Mutations in a minibinder against an Oscillatoriales calcium-binding protein

The starting design, an 82-residue minibinder, lay against a calcium-binding protein from Oscillatoriales through its first helix, its first strand and the loop between them. Every structure and binding effect described here is a computational prediction, not a measurement.

Target sequence: MYGGAGNDTIFGGDGDDVLFGDEGNDSLIGGPGRDRFVIFANGGTDTITDFVSGEDLIVLGGGLRFEQLSITQNVSSAVITLDTEELVIWEGVQAAALTEDDFITFAI

Starting binder sequence: DKIFEMIRLGILFIRSLKRNGFSRINMKLKFEKDGRIMLAVKARSKRGKVVRFVGYVRDDASEKEFRELFRRALENLLKQAQ

Predicted structure:
Amino acid sequence: MYGGAGNDTIFGGDGDDVLFGDEGNDSLIGGPGRDRFVIFANGGTDTITDFVSGEDLIVLGGGLRFEQLSITQNVSSAVITLDTEELVIWEGVQAAALTEDDFITFAI
Amino acid sequence: DKIFEMIRLGILFIRSLKRNGFSRINMKLKFEKDGRIMLAVKARSKRGKVVRFVGYVRDDASEKEFRELFRRALENLLKQAQ
Repeated sequence: MYGGAGNDTIFGGDGDDVLFGDEGNDSLIGGPGRDRFVIFANGGTDTITDFVSGEDLIVLGGGLRFEQLSITQNVSSAVITLDTEELVIWEGVQAAALTEDDFITFAI
Repeated sequence: DKIFEMIRLGILFIRSLKRNGFSRINMKLKFEKDGRIMLAVKARSKRGKVVRFVGYVRDDASEKEFRELFRRALENLLKQAQ
């Protein structure tokens, strides 16, 4: 982590996992199972490489709500933006396939 | 629902770490094959030191036992940061 770009890779592995990448531009890999990826504003841009709609969920922390987000397509990835801040890049995901059902909100 | 409780407690824990000057916080809660839940934390202290904690609780643990795991984690990370 200290030796270079400062970006971490977080592996969930088998089973249902909860991954928190608070700061920095992290790569989050859930693995098999029903995984939860916790995202905050001002936490840098996280990349999720194996998101499966209907199995995995994005957890919007700190009172972030789905309606505050813009979801756009960049080539083969969906990009989630709050205002001008890119929060999440979903590799291999079509933005049009993401719905409110892929998200849950925590007031804290 | 246990996973919602784990998420809520995890979020509160991260806030507690931030209040104590930790940054660059990465954390995971993982269901292990052996019937335990692992908490793994990596953070940077106020002085720039990288600190880590790994701890376990049974997957049938009560909310009180989960809170105790997080309390132990905070105590340990603060001790490392000194």

The binder's first helix covered a largely nonpolar target surface that included Val18, Phe20, Phe40, Phe106 and Ile108. Its first strand made backbone hydrogen bonds with target Val18 and Phe20, while its Lys18 and Lys42 formed salt bridges with target Asp22 and Asp8, respectively. Each round mutated the reference, the best binder so far.

Round 1 changed leucine 29 to glutamine, and the model suggested that this variant may well bind more tightly than the start. This first-strand position kept its backbone bond to target Val18 and gained packing against Val18 and Phe20, which probably helped. The variant became the reference.

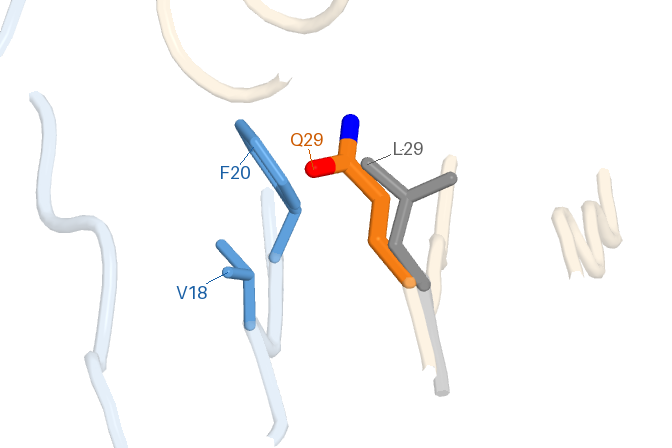
Leucine 29 to glutamine beside target Val18 and Phe20, with the old side chain gray, the new one orange and target residues blue. Throughout, dashed lines are the polar contacts of just the one model drawn; the description keeps to bonds found in a majority of the models.

Round 2 changed methionine 27 to alanine, and the predicted affinity trailed that of the reference. Alanine still bonded to and touched target Phe20, but the binder's Gln29 lost its packing. Methionine may have supported that nearby residue.

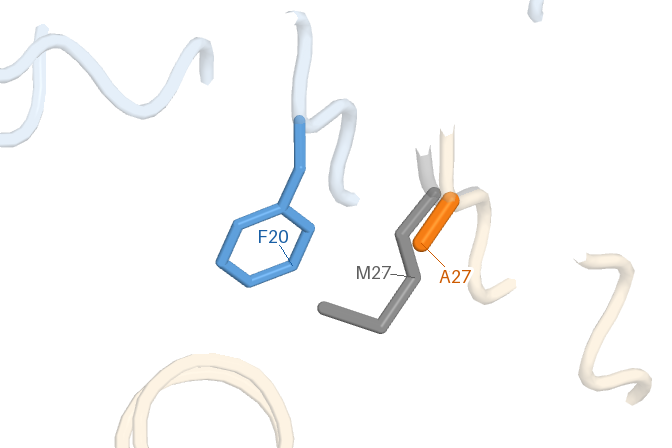
Methionine 27 to alanine beside target Phe20.

Round 3 combined isoleucine 7 to leucine, arginine 15 to glutamate and arginine 24 to isoleucine. Our model estimated that binding fell sharply. In the helix, Leu7 lost contact with target Arg36, while Glu15, like the arginine, only grazed Ile108. In the loop, Ile24 gave up hydrogen bonds to the backbone of target Ala5 and Gly6. No single mutation could be blamed.

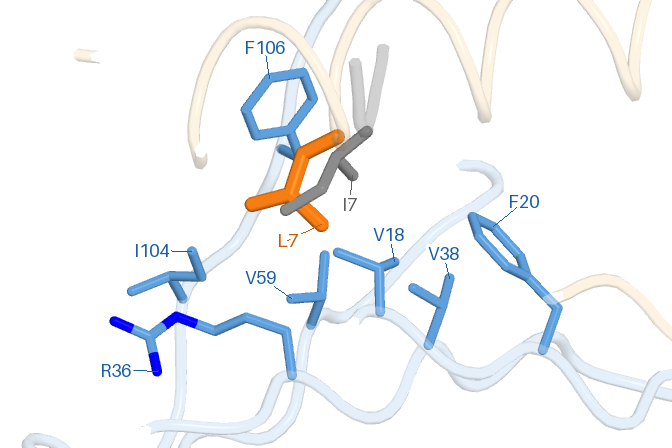
Isoleucine 7 to leucine among target Val18, Arg36, Val59 and Phe106.

In round 4, the lysine 28 to phenylalanine variant was predicted to be the weaker binder. The ring packed against target Ile10 and Leu19 but could not replace lysine's hydrogen bond to the Phe11 backbone, suggesting that this strand position benefited from a donor.

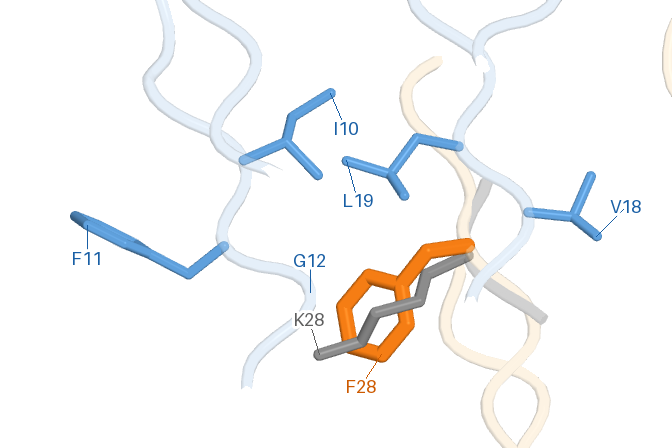
Lysine 28 to phenylalanine near target Ile10, Phe11 and Leu19.

Introducing arginine 15 to asparagine in round 5 lowered the computed affinity. Arginine had only brushed target Ile108, and the shorter asparagine made no lasting contact. Reach or positive charge may have mattered on this acidic target, though so small a contact change explained little.

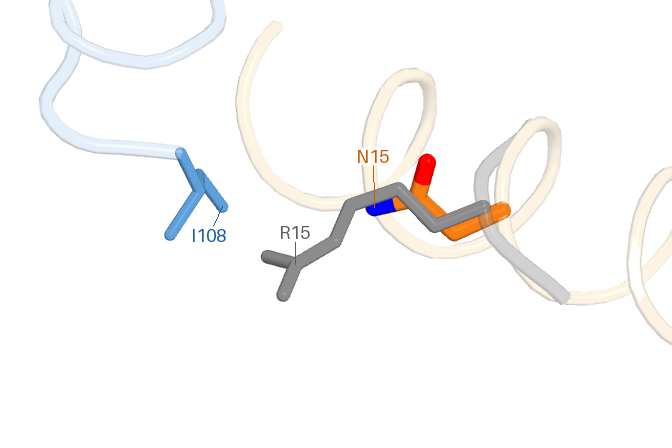
Arginine 15 to asparagine near target Ile108.

Round 6 combined phenylalanine 4 to methionine, glutamine 29 to leucine and valine 50 to isoleucine, a variant predicted to bind less tightly than the reference. Met4 retained the helix's contacts with target Ile104 and Phe106, and position 50 stayed clear of the target. Leu29 lost the packing on Phe20, a plausible cause given round 1.

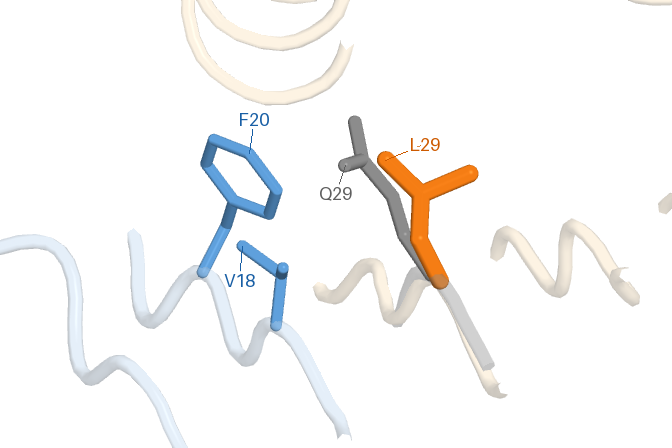
Glutamine 29 to leucine beside target Val18 and Phe20.

Round 7 combined arginine 8 to tyrosine, methionine 27 to isoleucine and lysine 28 to glutamate. The modelled affinity fell short of the reference's. Tyr8 added helix packing on target Phe106, and Ile27 stayed on Phe20. Glu28, however, lost the bond to Phe11 and brought negative charge near target Asp17, where repulsion may have contributed.

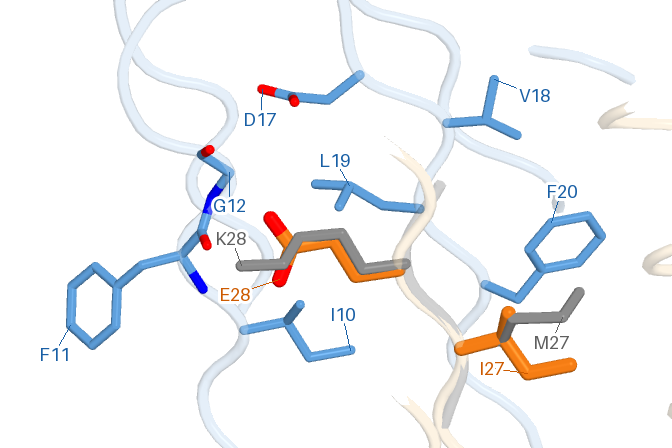
Lysine 28 to glutamate and methionine 27 to isoleucine near target Phe11, Asp17 and Phe20.

Round 8 changed methionine 27 to isoleucine alone, which our model estimated to diminish binding. Contacts with target Phe20 persisted at this position, but the binder's Gln29 again lost its packing. With both alanine and branched isoleucine faring worse, methionine's long, flexible chain seemed the better fit.

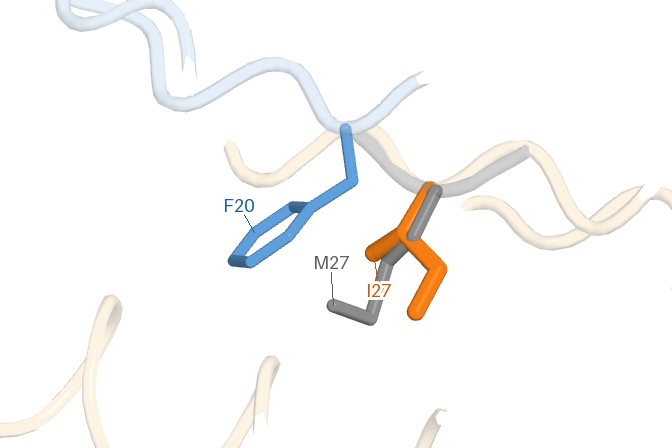
Methionine 27 to isoleucine beside target Phe20.

The round 9 variant carried isoleucine 7 to arginine, arginine 24 to methionine and lysine 30 to histidine. It was predicted to be far weaker, and the model could not place it reliably on the target. Charge at position 7, facing target Val18, Val59 and Phe106, may have been costly. So may the removal of side chains that had bonded to the target backbone at Gly6 and Gly12.

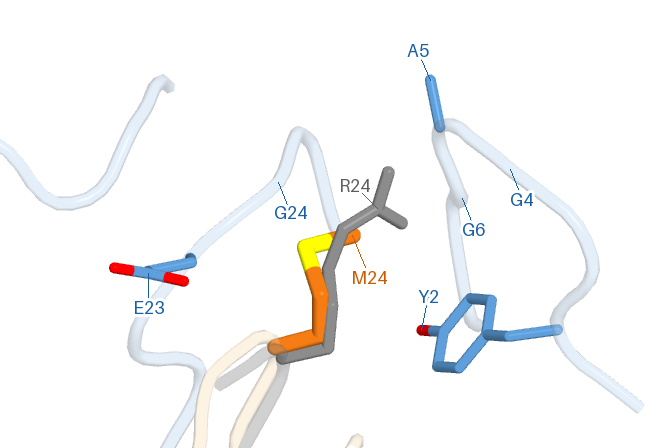
Arginine 24 to methionine near target Ala5, Gly6 and Glu23.

Round 10 introduced lysine 18 to histidine, serine 23 to arginine and lysine 30 to aspartate, which together raised the predicted affinity. At the helix end, His18 replaced a salt bridge to target Asp22 with a hydrogen bond. In the loop, Arg23 gained a salt bridge with target Glu23. Asp30 lost lysine's bonds to the target and sat near the like-charged Asp17, so the gain may have come despite it. All three mutations entered the reference.

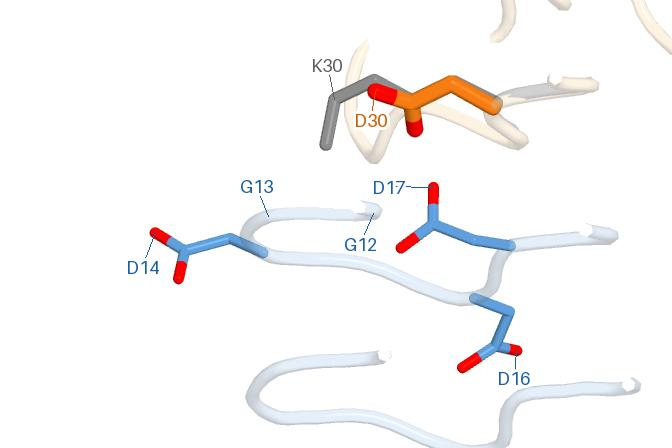
Lysine 30 to aspartate near target Gly12, Asp14 and Asp17.

Round 11 combined phenylalanine 4 to methionine, isoleucine 14 to leucine and glutamate 68 to arginine. In the model, this variant bound about as tightly as the reference, which was retained. Met4 preserved contact with target Ile104 and Phe106, and Leu14 reached Phe40 as well as Phe20. Position 68, in the second helix, lay off the interface.

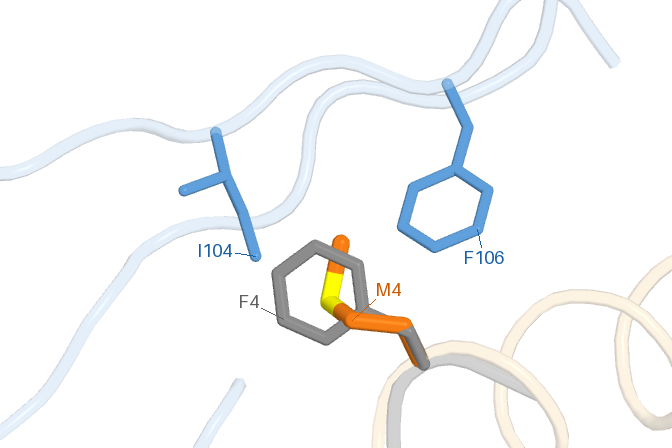
Phenylalanine 4 to methionine beside target Ile104 and Phe106.

Round 12 combined isoleucine 7 to phenylalanine, methionine 27 to phenylalanine and arginine 44 to lysine. The computed affinity lagged far behind the reference's, and no dependable bound arrangement emerged. Arg44 had made no stable target contact, so crowding by the new rings near target Val18, Phe106 and Phe20 seemed the likelier cause.

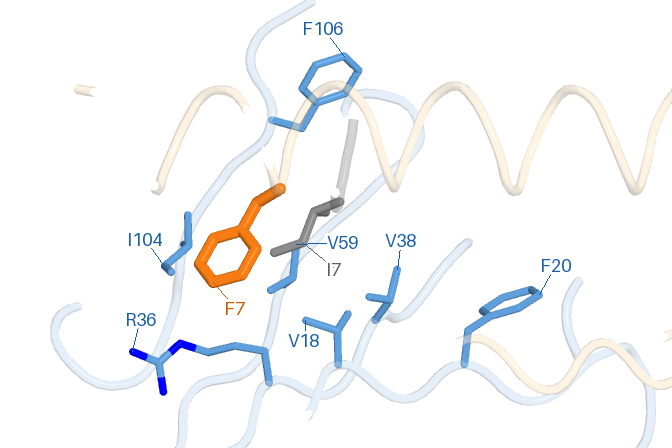
Isoleucine 7 to phenylalanine among target Val18, Phe20, Val59 and Phe106.

Round 13 changed valine 50 to isoleucine, and our model estimated essentially no change in binding. Neither side chain engaged the target steadily from the third strand, which probably explained the tolerance. The reference kept valine.

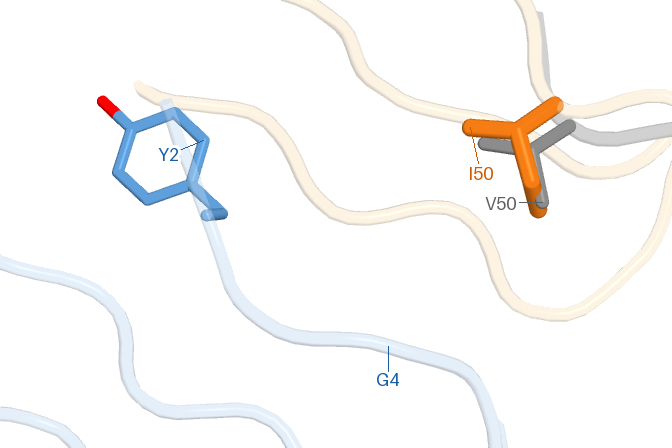
Valine 50 to isoleucine near target Tyr2 and Gly4.

The round 14 variant, with isoleucine 14 to leucine, valine 51 to phenylalanine and glutamate 68 to arginine, was predicted to be the stronger binder and became the reference. Leu14 shifted from target Phe20 to Phe40, while Phe51 and Arg68 made no lasting target contact. The binder's Asn26 gained a bond to the target Gly21 backbone and its Arg44 a salt bridge with Asp8, although Arg23 lost its bridge. Comparison with round 11 suggested that either adding Phe51 or keeping Phe4 mattered.

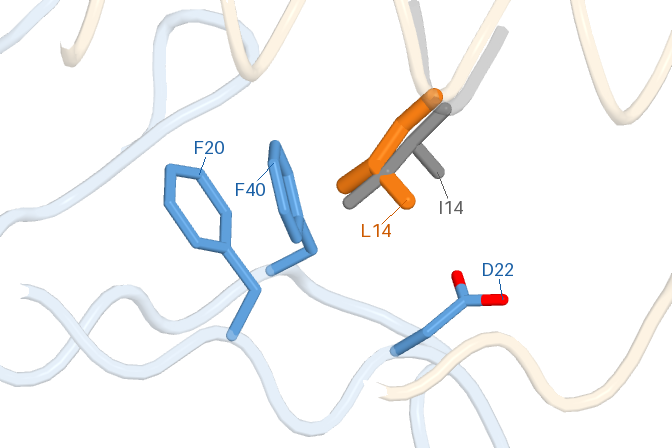
Isoleucine 14 to leucine near target Phe20, Asp22 and Phe40.

Introducing isoleucine 3 to methionine, isoleucine 25 to tryptophan and arginine 47 to glutamate in round 15 reduced the predicted affinity. Met3 packed on target Val18 and Arg36, Trp25 added backbone bonding to Asp22, and Glu47 lost a faint contact with Tyr2. The binder's Leu14 and His18 lost their holds on target Phe40 and Asp22, perhaps because tryptophan's bulk in the loop displaced the helix.

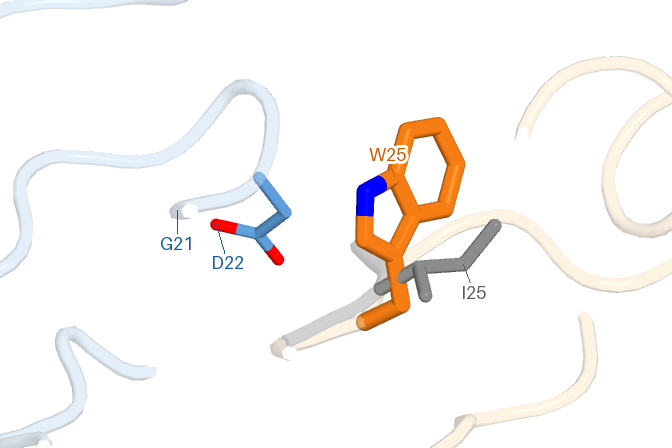
Isoleucine 25 to tryptophan beside target Gly21 and Asp22.

Round 16 combined leucine 12 to phenylalanine, arginine 23 to asparagine and asparagine 26 to isoleucine. The model indicated that this variant may well bind less tightly. Contacts at positions 12 and 23 were unchanged. Ile26 still packed on target Asp8 and Ile10, but its nonpolar side chain could not bond to Gly21, and the binder's Arg44 lost its salt bridge. These polar losses may have been responsible.

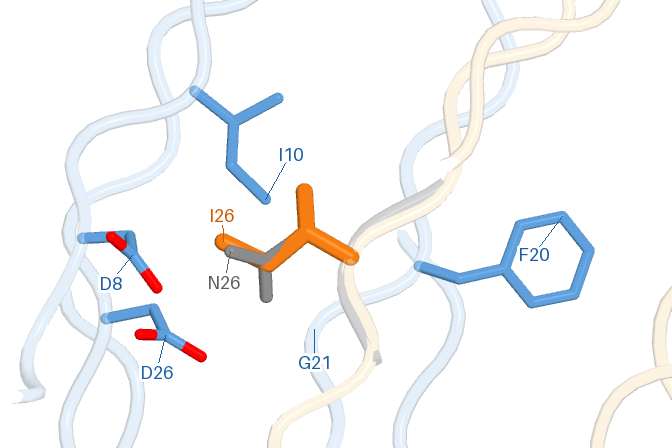
Asparagine 26 to isoleucine near target Asp8, Ile10 and Gly21.

Round 17 combined arginine 15 to leucine, lysine 28 to asparagine and aspartate 30 to leucine. The predicted affinity dropped far below the reference's. Leu15 lost the hydrogen bond that arginine now made to the target Ile108 backbone, and the short Asn28 lost the one to Phe11. Leu30 removed the like-charge pairing and packed on target Gly12 and Asp17, but any benefit was apparently outweighed.

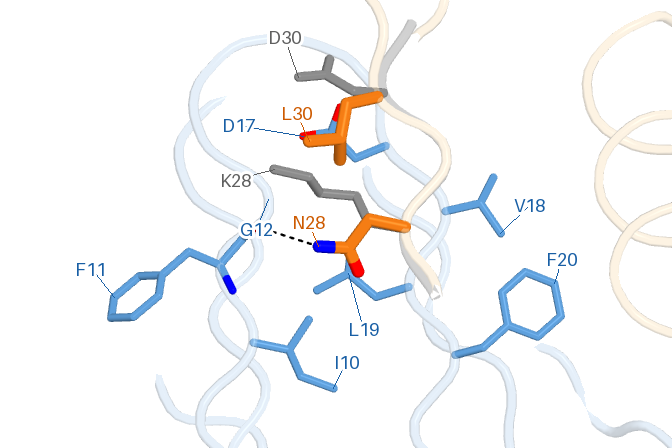
Lysine 28 to asparagine and aspartate 30 to leucine near target Phe11, Gly12 and Asp17.

The best design was the round 14 variant, which carried the mutations of rounds 1, 10 and 14. It had a confidently modelled interface and was predicted to bind far better than the start.

Final binder sequence: DKIFEMIRLGILFLRSLHRNGFRRINMKQDFEKDGRIMLAVKARSKRGKVFRFVGYVRDDASEKEFRRLFRRALENLLKQAQ

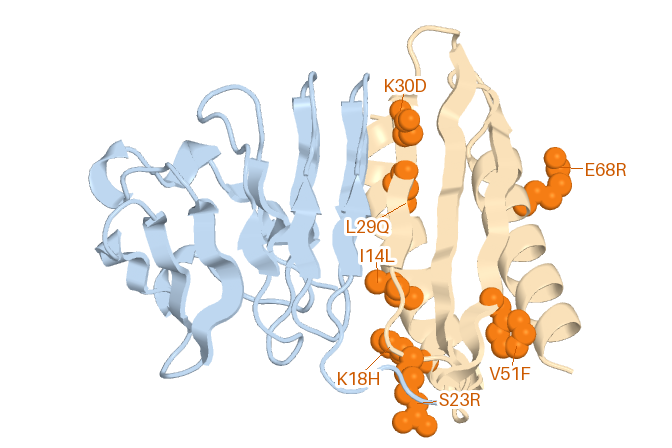
The final complex, with the target pale blue, the binder pale orange and side chains that differ from the start as orange spheres.

The predictions favored a binder with a nonpolar helix face (Phe4, Ile7, Ile11, Leu12 and Leu14) over target Val18, Phe40, Phe106 and Ile108, and a strand bonded to the target backbone at Asp16, Val18 and Phe20. On that strand they favored flexible methionine at 27 and glutamine at 29 against target Phe20, and lysine at 28 to reach the Phe11 backbone. Arginine was preferred to asparagine at 15. With less direct evidence, they favored hydrogen-bond donors at binder positions 18, 24 and 26 and positive side chains at 42 and 44 facing target Asp8. They argued against shrinking or branching residue 27 and removing the long, positive side chains at 15 and 28. Replacing Ile7 also looked risky, since every such variant fared far worse, although each carried other mutations.